Client: The target is a 2Fe-2S ferredoxin from Alphaproteobacteria.

Target sequence: MKIFAKDRDGKEIEIEGRDGWTIMEMLREAGLPITAECGGACACATCHVYIDPEWVEKLTPASDMEVDMLDMALAVEPNSRLSCQLTCSEELDGIKVTLAPE

Starting nanobody sequence: QVQLVESGGRLVQTGGSLRLSCAASGDSANIPMNGWFRQAPGKEREFVAAIQKDKLGTYYADSVAGRFTISRDNAKNTVALQMNSLKPEDTAIYYCAAMSSFSRHGSYDYWGQGTQVTVSS

Modelled complex:
Amino acid sequence: MKIFAKDRDGKEIEIEGRDGWTIMEMLREAGLPITAECGGACACATCHVYIDPEWVEKLTPASDMEVDMLDMALAVEPNSRLSCQLTCSEELDGIKVTLAPE
Amino acid sequence: QVQLVESGGRLVQTGGSLRLSCAASGDSANIPMNGWFRQAPGKEREFVAAIQKDKLGTYYADSVAGRFTISRDNAKNTVALQMNSLKPEDTAIYYCAAMSSFSRHGSYDYWGQGTQVTVSS
């Protein structure tokens, strides 16, 4: 599956996703500056991304834990998600994400 | 400002148990999240556990899930980490950390000085 990521400078990169891996893990493996301070435990917001509007409704809704953590993040928007909570799958082939500010 | 002080680190044997404590002082009213991190020699600091201040939410790294328990005593303004079934791989300096709602970065802003835990075989 393909992931289209935009970094904080607006530069786009295409990433080959691995089924069962999180979007956060794929972004980090591609060298994008995702701090992932808690390692994907949903205990920080340093993997915060914006989901392109065309993809928002296709995602599993954020859990209460993810919503609580996003409330602590910078520049939260209705399309904000924690990328460690999004798992690569064929249903997400072509997903577009943008790194949020830190 | 918030100050965090860890205590309880010591030498224990494999399979043993140890309880760490973190005392917070200063303005802790805006600390929604407390955590424990650790750093072994030659490695990057890694997440261990976290607890929400006003909810029952607890979070654990996979490497410690089922062995460690984080808890909070709001009356004493302390956070504890109960560590059971300790392994040599748990040897590290353990840091208490706090996430401030003022920073709005979603990361841990306050850190203690650390307490050494050594697990011998």
């Amino acid at each position: 599956m393909k992931i289209f990521a935009k970094d904080r400078d607006g530069k786009e990169i295409e990433i080959e996703g691995r089924d069962g891996w999180t979007i956060m893990e794929m972004l980090r493996e591609a060298g994008l500056p995702i701090t992932a301070e808690c390692g994907g435990a949903c205990a920080c917001a340093t993997c915060h991304v914006y989901i392109d509007p065309e993809w928002v409704e296709k995602l599993t809704p954020a859990s209460d834990m993810e919503v609580d953590m996003l409330d602590m993040a910078l520049a939260v928007e209705p399309n904000s998600r924690l990328s460690c909570q999004l798992t690569c799958s064929e249903e997400l082939d072509g997903i577009k994400v943008t790194l949020a500010p830190e | 400002q918030v100050q965090l002080v860890e205590s309880g680190g010591r030498l224990v044997q494999t399979g043993g148990s140890l309880r760490l404590s973190c005392a917070a002082s200063g303005d802790s009213a805006n600390i929604p999240m407390n955590g424990w991190f650790r750093q072994a020699p030659g490695k990057e600091r890694e997440f261990v556990a976290a607890i929400q201040k006003d909810k029952l939410g607890t979070y654990y790294a996979d490497s410690v899930a089922g062995r460690f328990t984080i808890s909070r005593d709001n009356a004493k303004n302390t956070v504890a980490l109960q560590m059971n079934s300790l392994k040599p791989e748990d040897t590290a300096i353990y840091y208490c950390a706090a996430m401030s709602s003022f920073s709005r970065h979603g990361s841990y802003d306050y850190w203690g000085q650390g307490t050494q835990v050594t697990v011998s075989s």

Consultant: All structures and binding outcomes here are a model's predictions, not assay measurements.

Client: The first trial is H105W in the binder's CDR3, numbering sequentially along each chain. How does it fare?

Consultant: Predicted affinity decreases sharply. His105 only grazes the target's Met72, Ala73, Leu74 and Glu102. With tryptophan the nanobody sits differently, and the new ring lies against target Val67, Leu70, Val76, Glu77 and Pro78 and hydrogen-bonds to Asp71. The original arrangement may lack room for it. The starting design remains the template, meaning the best design so far, on which each swap is made.

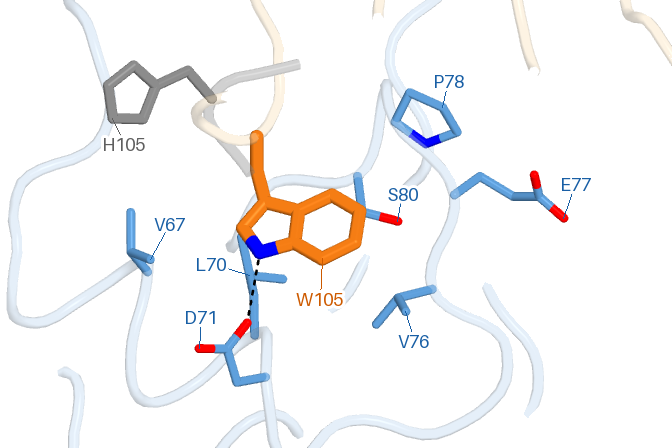
H105W near target Val67, Leu70, Asp71 and Pro78, with the old binder laid onto the new pose, the old side chain gray, the new orange and target residues blue. Only one of the repeated predictions is pictured each time, with dashes for its possible hydrogen bonds; the text follows the consensus of the predictions, so the two can differ.

Client: What about Y108I, also in CDR3?

Consultant: It scores far below the template. Tyr108 rests against target Glu37, hydrogen-bonds to it through its own backbone, and also bonds to the backbone of target Ala43. With isoleucine, the binder cannot be placed reliably. A short aliphatic side chain presumably cannot replace the ring and its hydroxyl.

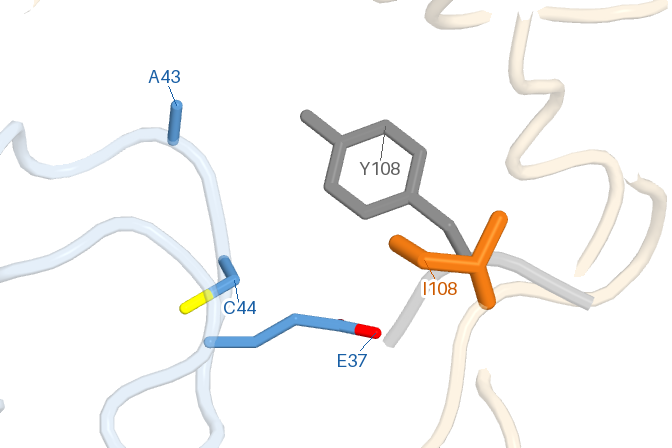
Y108I laid onto the earlier pose, beside target Glu37, Ala43 and Cys44.

Client: And P32Y in CDR1 together with S107L in CDR3?

Consultant: Predicted affinity is essentially unchanged, so the template stays. Pro32 contacts target Met72, and Tyr32 reaches Met69 as well. Leu107, like serine, only brushes target Glu37 and Thr46. Binder Ser101 gains contact with Met72, but binder Met33 loses target Ala43 and Met69, so gains and losses may cancel.

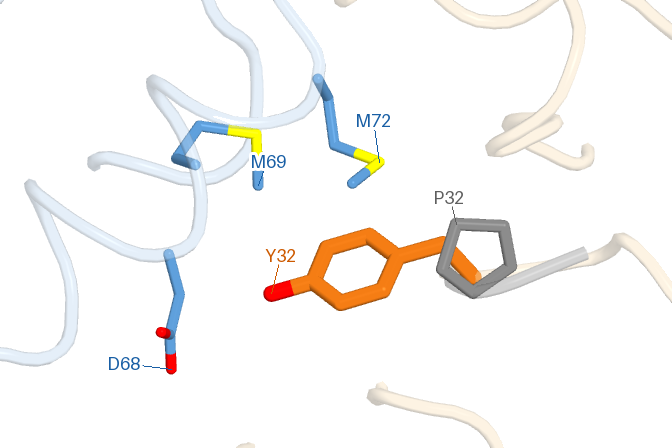
P32Y with target Asp68, Met69 and Met72.

Client: What does S107T do?

Consultant: It scores level with the template and is not kept. Threonine retains the hydroxyl and adds a methyl group, but its contact with target Glu37 and Thr46 is as marginal as serine's.

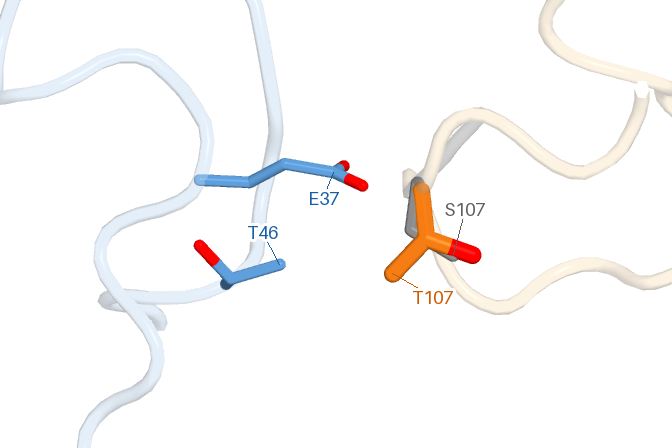
S107T with target Glu37 and Thr46.

Client: How about the neighboring swap, G106M?

Consultant: The calculation strongly disfavors it. Gly106 forms backbone-to-backbone hydrogen bonds with target Ala45, in a loop, and Met72, in a helix. The variant docks differently, with Met106 against target Pro78 and Arg81. Having no side chain probably lets glycine bring the backbone close to both of its partners.

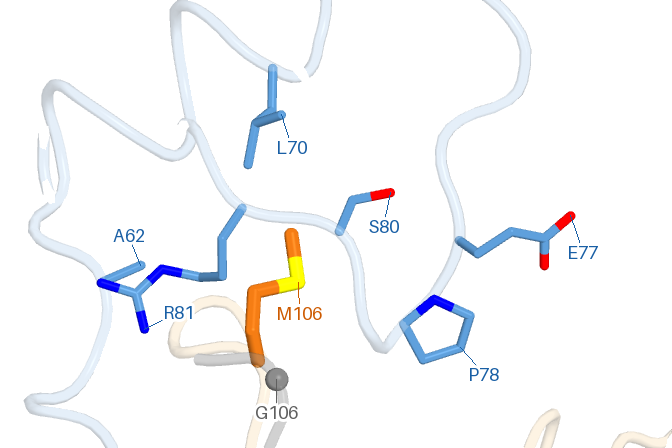
G106M near target Pro78 and Arg81, with the old binder laid onto the new pose.

Client: What happens with S107L alone?

Consultant: It is predicted to weaken binding. Leucine still only skims target Glu37 and Thr46, and binder Lys55 gains packing against target Asp68, so the contacts do not explain the decline. The result suggests that Tyr32 offset a cost of leucine in the earlier pair.

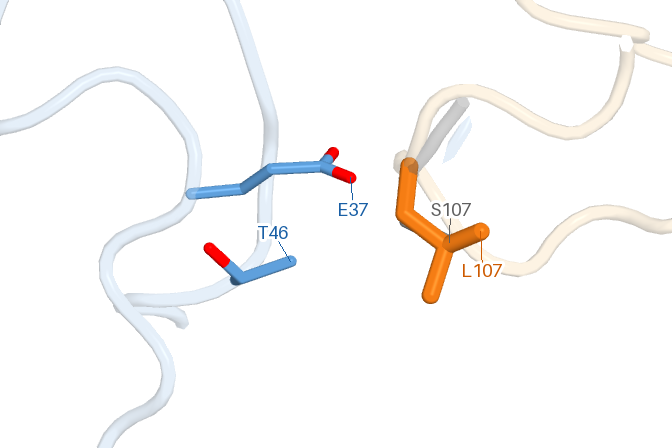
S107L with target Glu37 and Thr46.

Client: And S107Y combined with Y108R?

Consultant: That pair scores far below the template. No dependable binding arrangement emerges, so neither new residue can be assigned contacts. Arginine might seem a natural partner for target Glu37, but it replaces the tyrosine that links Glu37 and Ala43. Given Y108I, that loss is a plausible cause, though this trial cannot separate the swaps.

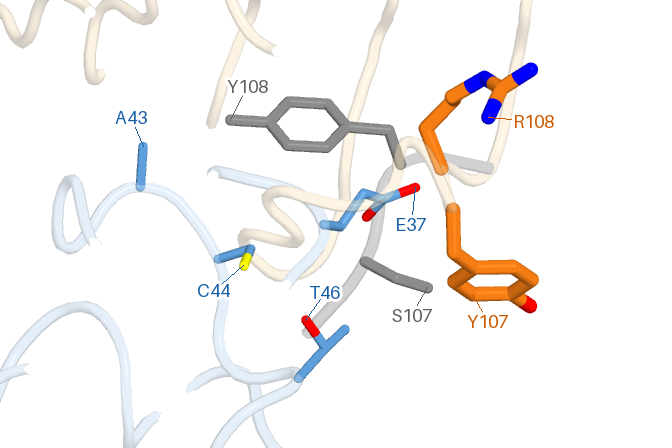
S107Y and Y108R laid onto the earlier pose, beside target Glu37, Ala43, Cys44 and Thr46.

Client: Moving to CDR2, how does K55N do?

Consultant: Predicted affinity decreases greatly. Lys55 forms a salt bridge with Asp68 on the target's helix, whereas the shorter, neutral asparagine holds no consistent contact. Binder Met99 also loses target Met69 and Met72, which suggests that the charge pair helps seat the binder along the helix.

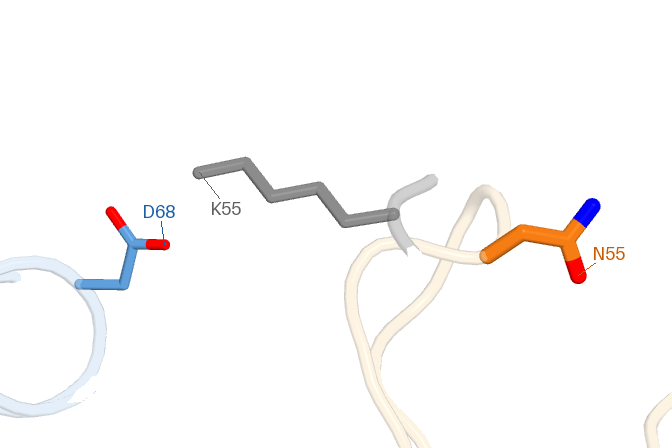
K55N with target Asp68.

Client: What about Y59F in CDR2 with S107F in CDR3?

Consultant: This pair is favored by the calculation, and both swaps enter the template. Phe59 keeps tyrosine's contacts with target Cys42, Ala43 and Met65. Phe107 lies against target Thr35, Thr46 and Glu102, where serine hardly engaged the surface. Binder Met33, His105 and Tyr108 gain packing with target Met72, Ala73 and Ala43 respectively, while binder Arg104 loses its backbone bond to target Leu74. The wider reach of Phe107 may help, but neither swap is isolated.

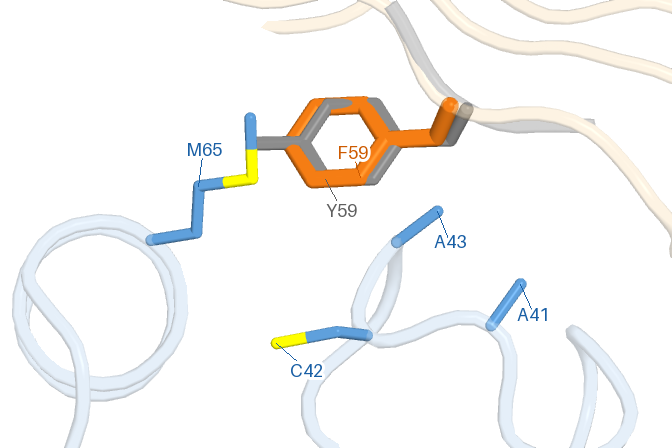
Y59F with target Ala41, Cys42, Ala43 and Met65.

Client: On that template, what comes of G106R with F107W?

Consultant: They are computed to be highly unfavorable. The template has Gly106 bonded to target Ala45 and Met72, and Phe107 against target Thr35, Thr46 and Glu102, but the variant's placement is uncertain. Crowding at 106 would fit the G106M result, although the larger ring at 107 could contribute.

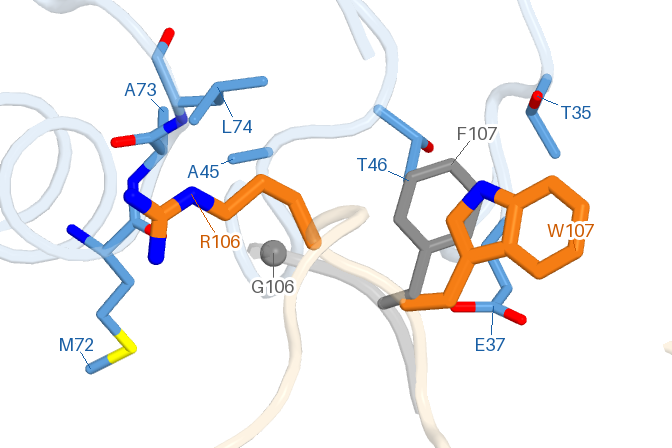
G106R and F107W laid onto the earlier pose, beside target Thr35, Ala45, Thr46 and Met72.

Client: And F59I?

Consultant: Predicted affinity increases, and Ile59 is carried forward. It keeps target Ala43 and Met65 and trades Cys42 for Ala41. Binder Gln52 picks up Met65, while binder Met33 loses Ala43 and framework Phe37 loses target Glu37. A compact, branched hydrophobe may fit this loop better than a flat ring, though the contacts alone do not settle why.

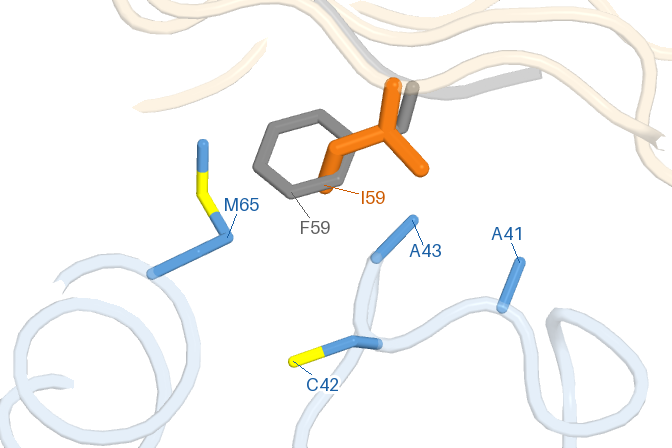
F59I with target Ala41, Cys42, Ala43 and Met65.

Client: How does Y108L compare?

Consultant: It is predicted to weaken binding severely. Tyr108 both packs against and hydrogen-bonds to target Glu37 and Ala43, whereas leucine yields no trustworthy complex. As with isoleucine, hydrophobic bulk alone seems insufficient here.

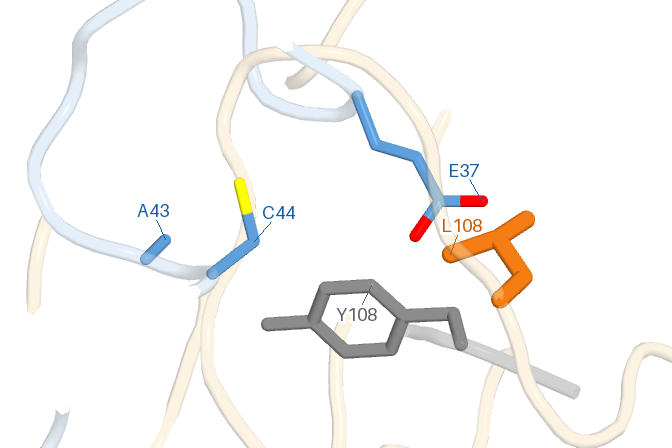
Y108L laid onto the earlier pose, beside target Glu37, Ala43 and Cys44.

Client: What about M99V, early in CDR3?

Consultant: It scores below the template. Met99 spans target Cys44, Met69 and Met72, and valine retains only Met72. Methionine's long, flexible side chain is probably what lets it reach both loop and helix across this sulfur-rich patch.

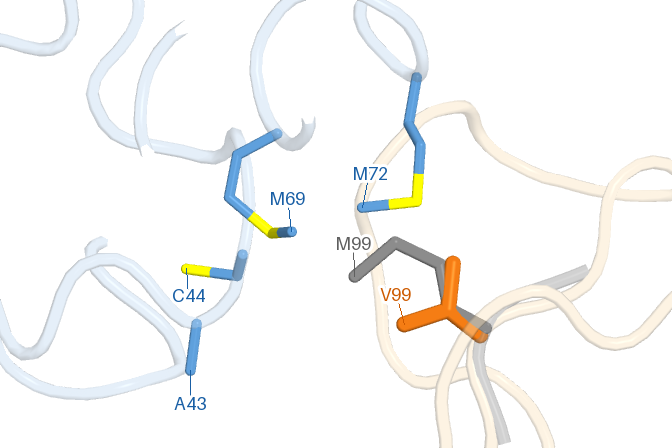
M99V with target Ala43, Cys44, Met69 and Met72.

Client: And A50F in CDR2?

Consultant: That swap is predicted to strengthen binding and joins the template. Ala50 scarcely reaches target Ala43, while Phe50 settles against Ala43, Met65 and Met69. The ring likely fills spare space, and methionines make good partners for aromatic rings. Binder Met33 also gains target Asp68, and binder Ile59 gains target Cys42.

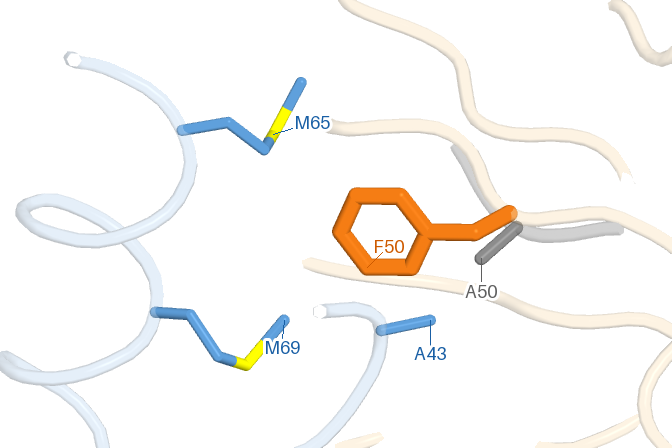
A50F with target Ala43, Met65 and Met69.

Client: How do M99I and G106V fare together?

Consultant: They are heavily disfavored by the calculation. Ile99 gives up methionine's packing with target Cys44, Met69 and Met72, leaving only glancing contact with Ala43 and Met72. Val106 presses against target Ala45, Met69, Met72 and Ala73 and keeps the backbone bond to Ala45, but loses the one to Met72. Binder Met33 and Tyr108 also lose packing with target Asp68 and Ala43 respectively. Valine's added contacts apparently do not compensate, though either swap could be responsible.

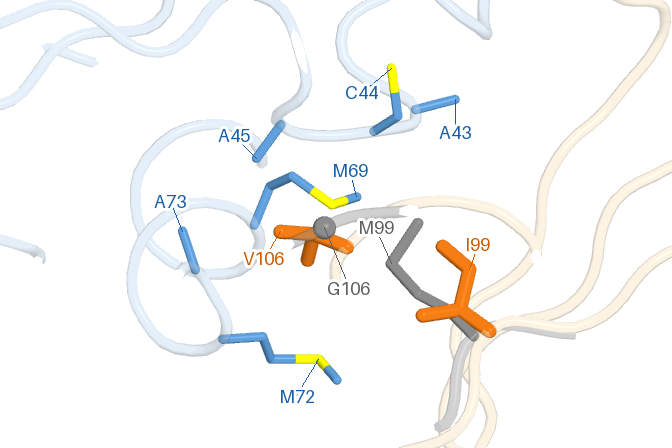
M99I and G106V with target Cys44, Ala45, Met69 and Met72.

Client: What about M33L in CDR1 with K55H in CDR2?

Consultant: Predicted affinity decreases steeply. Met33 lies across target Asp68, Met69 and Met72, while leucine makes no lasting contact. Histidine, shorter than lysine and mostly neutral, only brushes Asp68 and forms no salt bridge. Both swaps give up contacts with the same helix, and their shares of the loss are unknown.

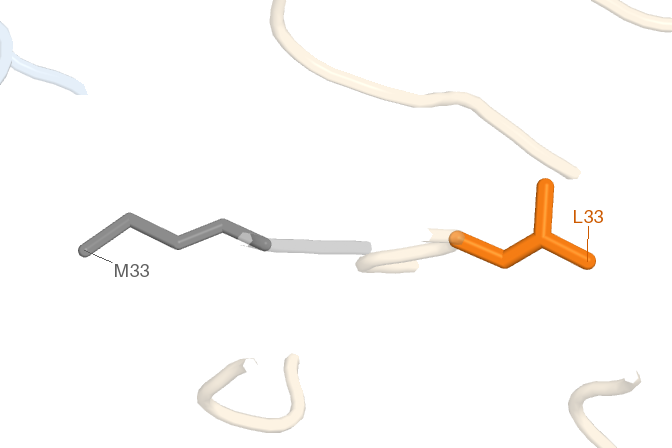
M33L, with the old binder laid onto the new pose and no target residues drawn.

Client: And G106N?

Consultant: It is computed to be very unfavorable. Asn106 loses glycine's backbone bonds to target Ala45 and Met72 and merely grazes Glu37. Binder Phe107 leaves target Thr46 for Cys44, Ala45 and a backbone bond to Glu37, while binder Met99 loses target Cys44 and Met69. Even a modest side chain appears to shift how CDR3 sits.

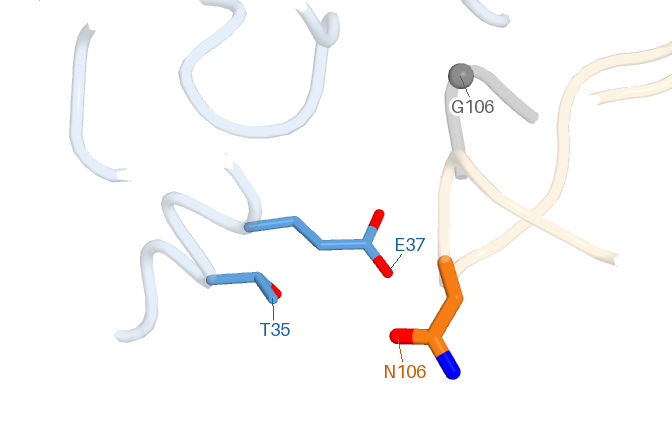
G106N near target Thr35 and Glu37, with the old binder laid onto the new pose.

Client: Which design comes out best overall?

Consultant: The one carrying A50F, Y59I and S107F, with position 59 changed by way of phenylalanine. It scores far above the starting nanobody, and its interface is predicted with confidence.

Final sequence: QVQLVESGGRLVQTGGSLRLSCAASGDSANIPMNGWFRQAPGKEREFVAFIQKDKLGTIYADSVAGRFTISRDNAKNTVALQMNSLKPEDTAIYYCAAMSSFSRHGFYDYWGQGTQVTVSS

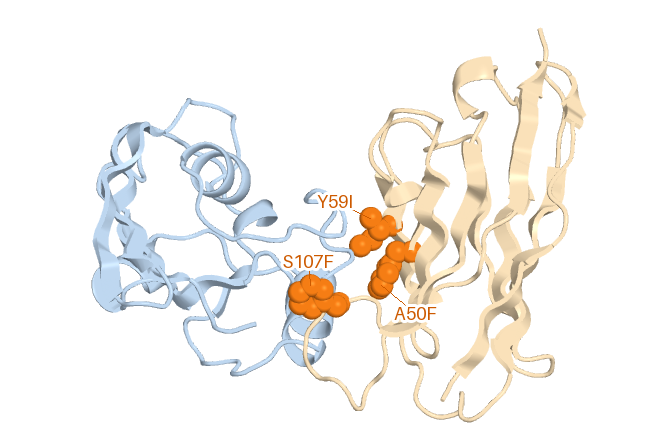
The whole final complex, with the target pale blue, the binder pale orange and side chains that differ from the start as orange spheres.

Client: So what does this target want from a binder?

Consultant: The predictions favor a binder that covers both the target loop around Ala43 and the helix bearing Met65, Met69 and Met72. On the binder, that means an aromatic ring at 50, isoleucine in preference to phenylalanine at 59, and a long, flexible methionine at 99. Binder Pro32, Met33 and framework Phe47 extend this nonpolar cover. At 107, phenylalanine reaches target Thr35, Thr46 and Glu102, although its benefit is seen only alongside Y59F. Threonine there is neutral, and leucine alone is disfavored.

The predictions also favor keeping the binder's polar anchors: positively charged Lys55 for target Asp68, Gly106 for backbone bonds to target Ala45 and Met72, and Tyr108 for target Glu37 and Ala43. They argue against adding a side chain at 106, putting an aliphatic residue at 108, removing the charge at 55, shortening 99 or placing tryptophan at 105. Added bulk is favored where there seems to be room for it without disturbing those anchors.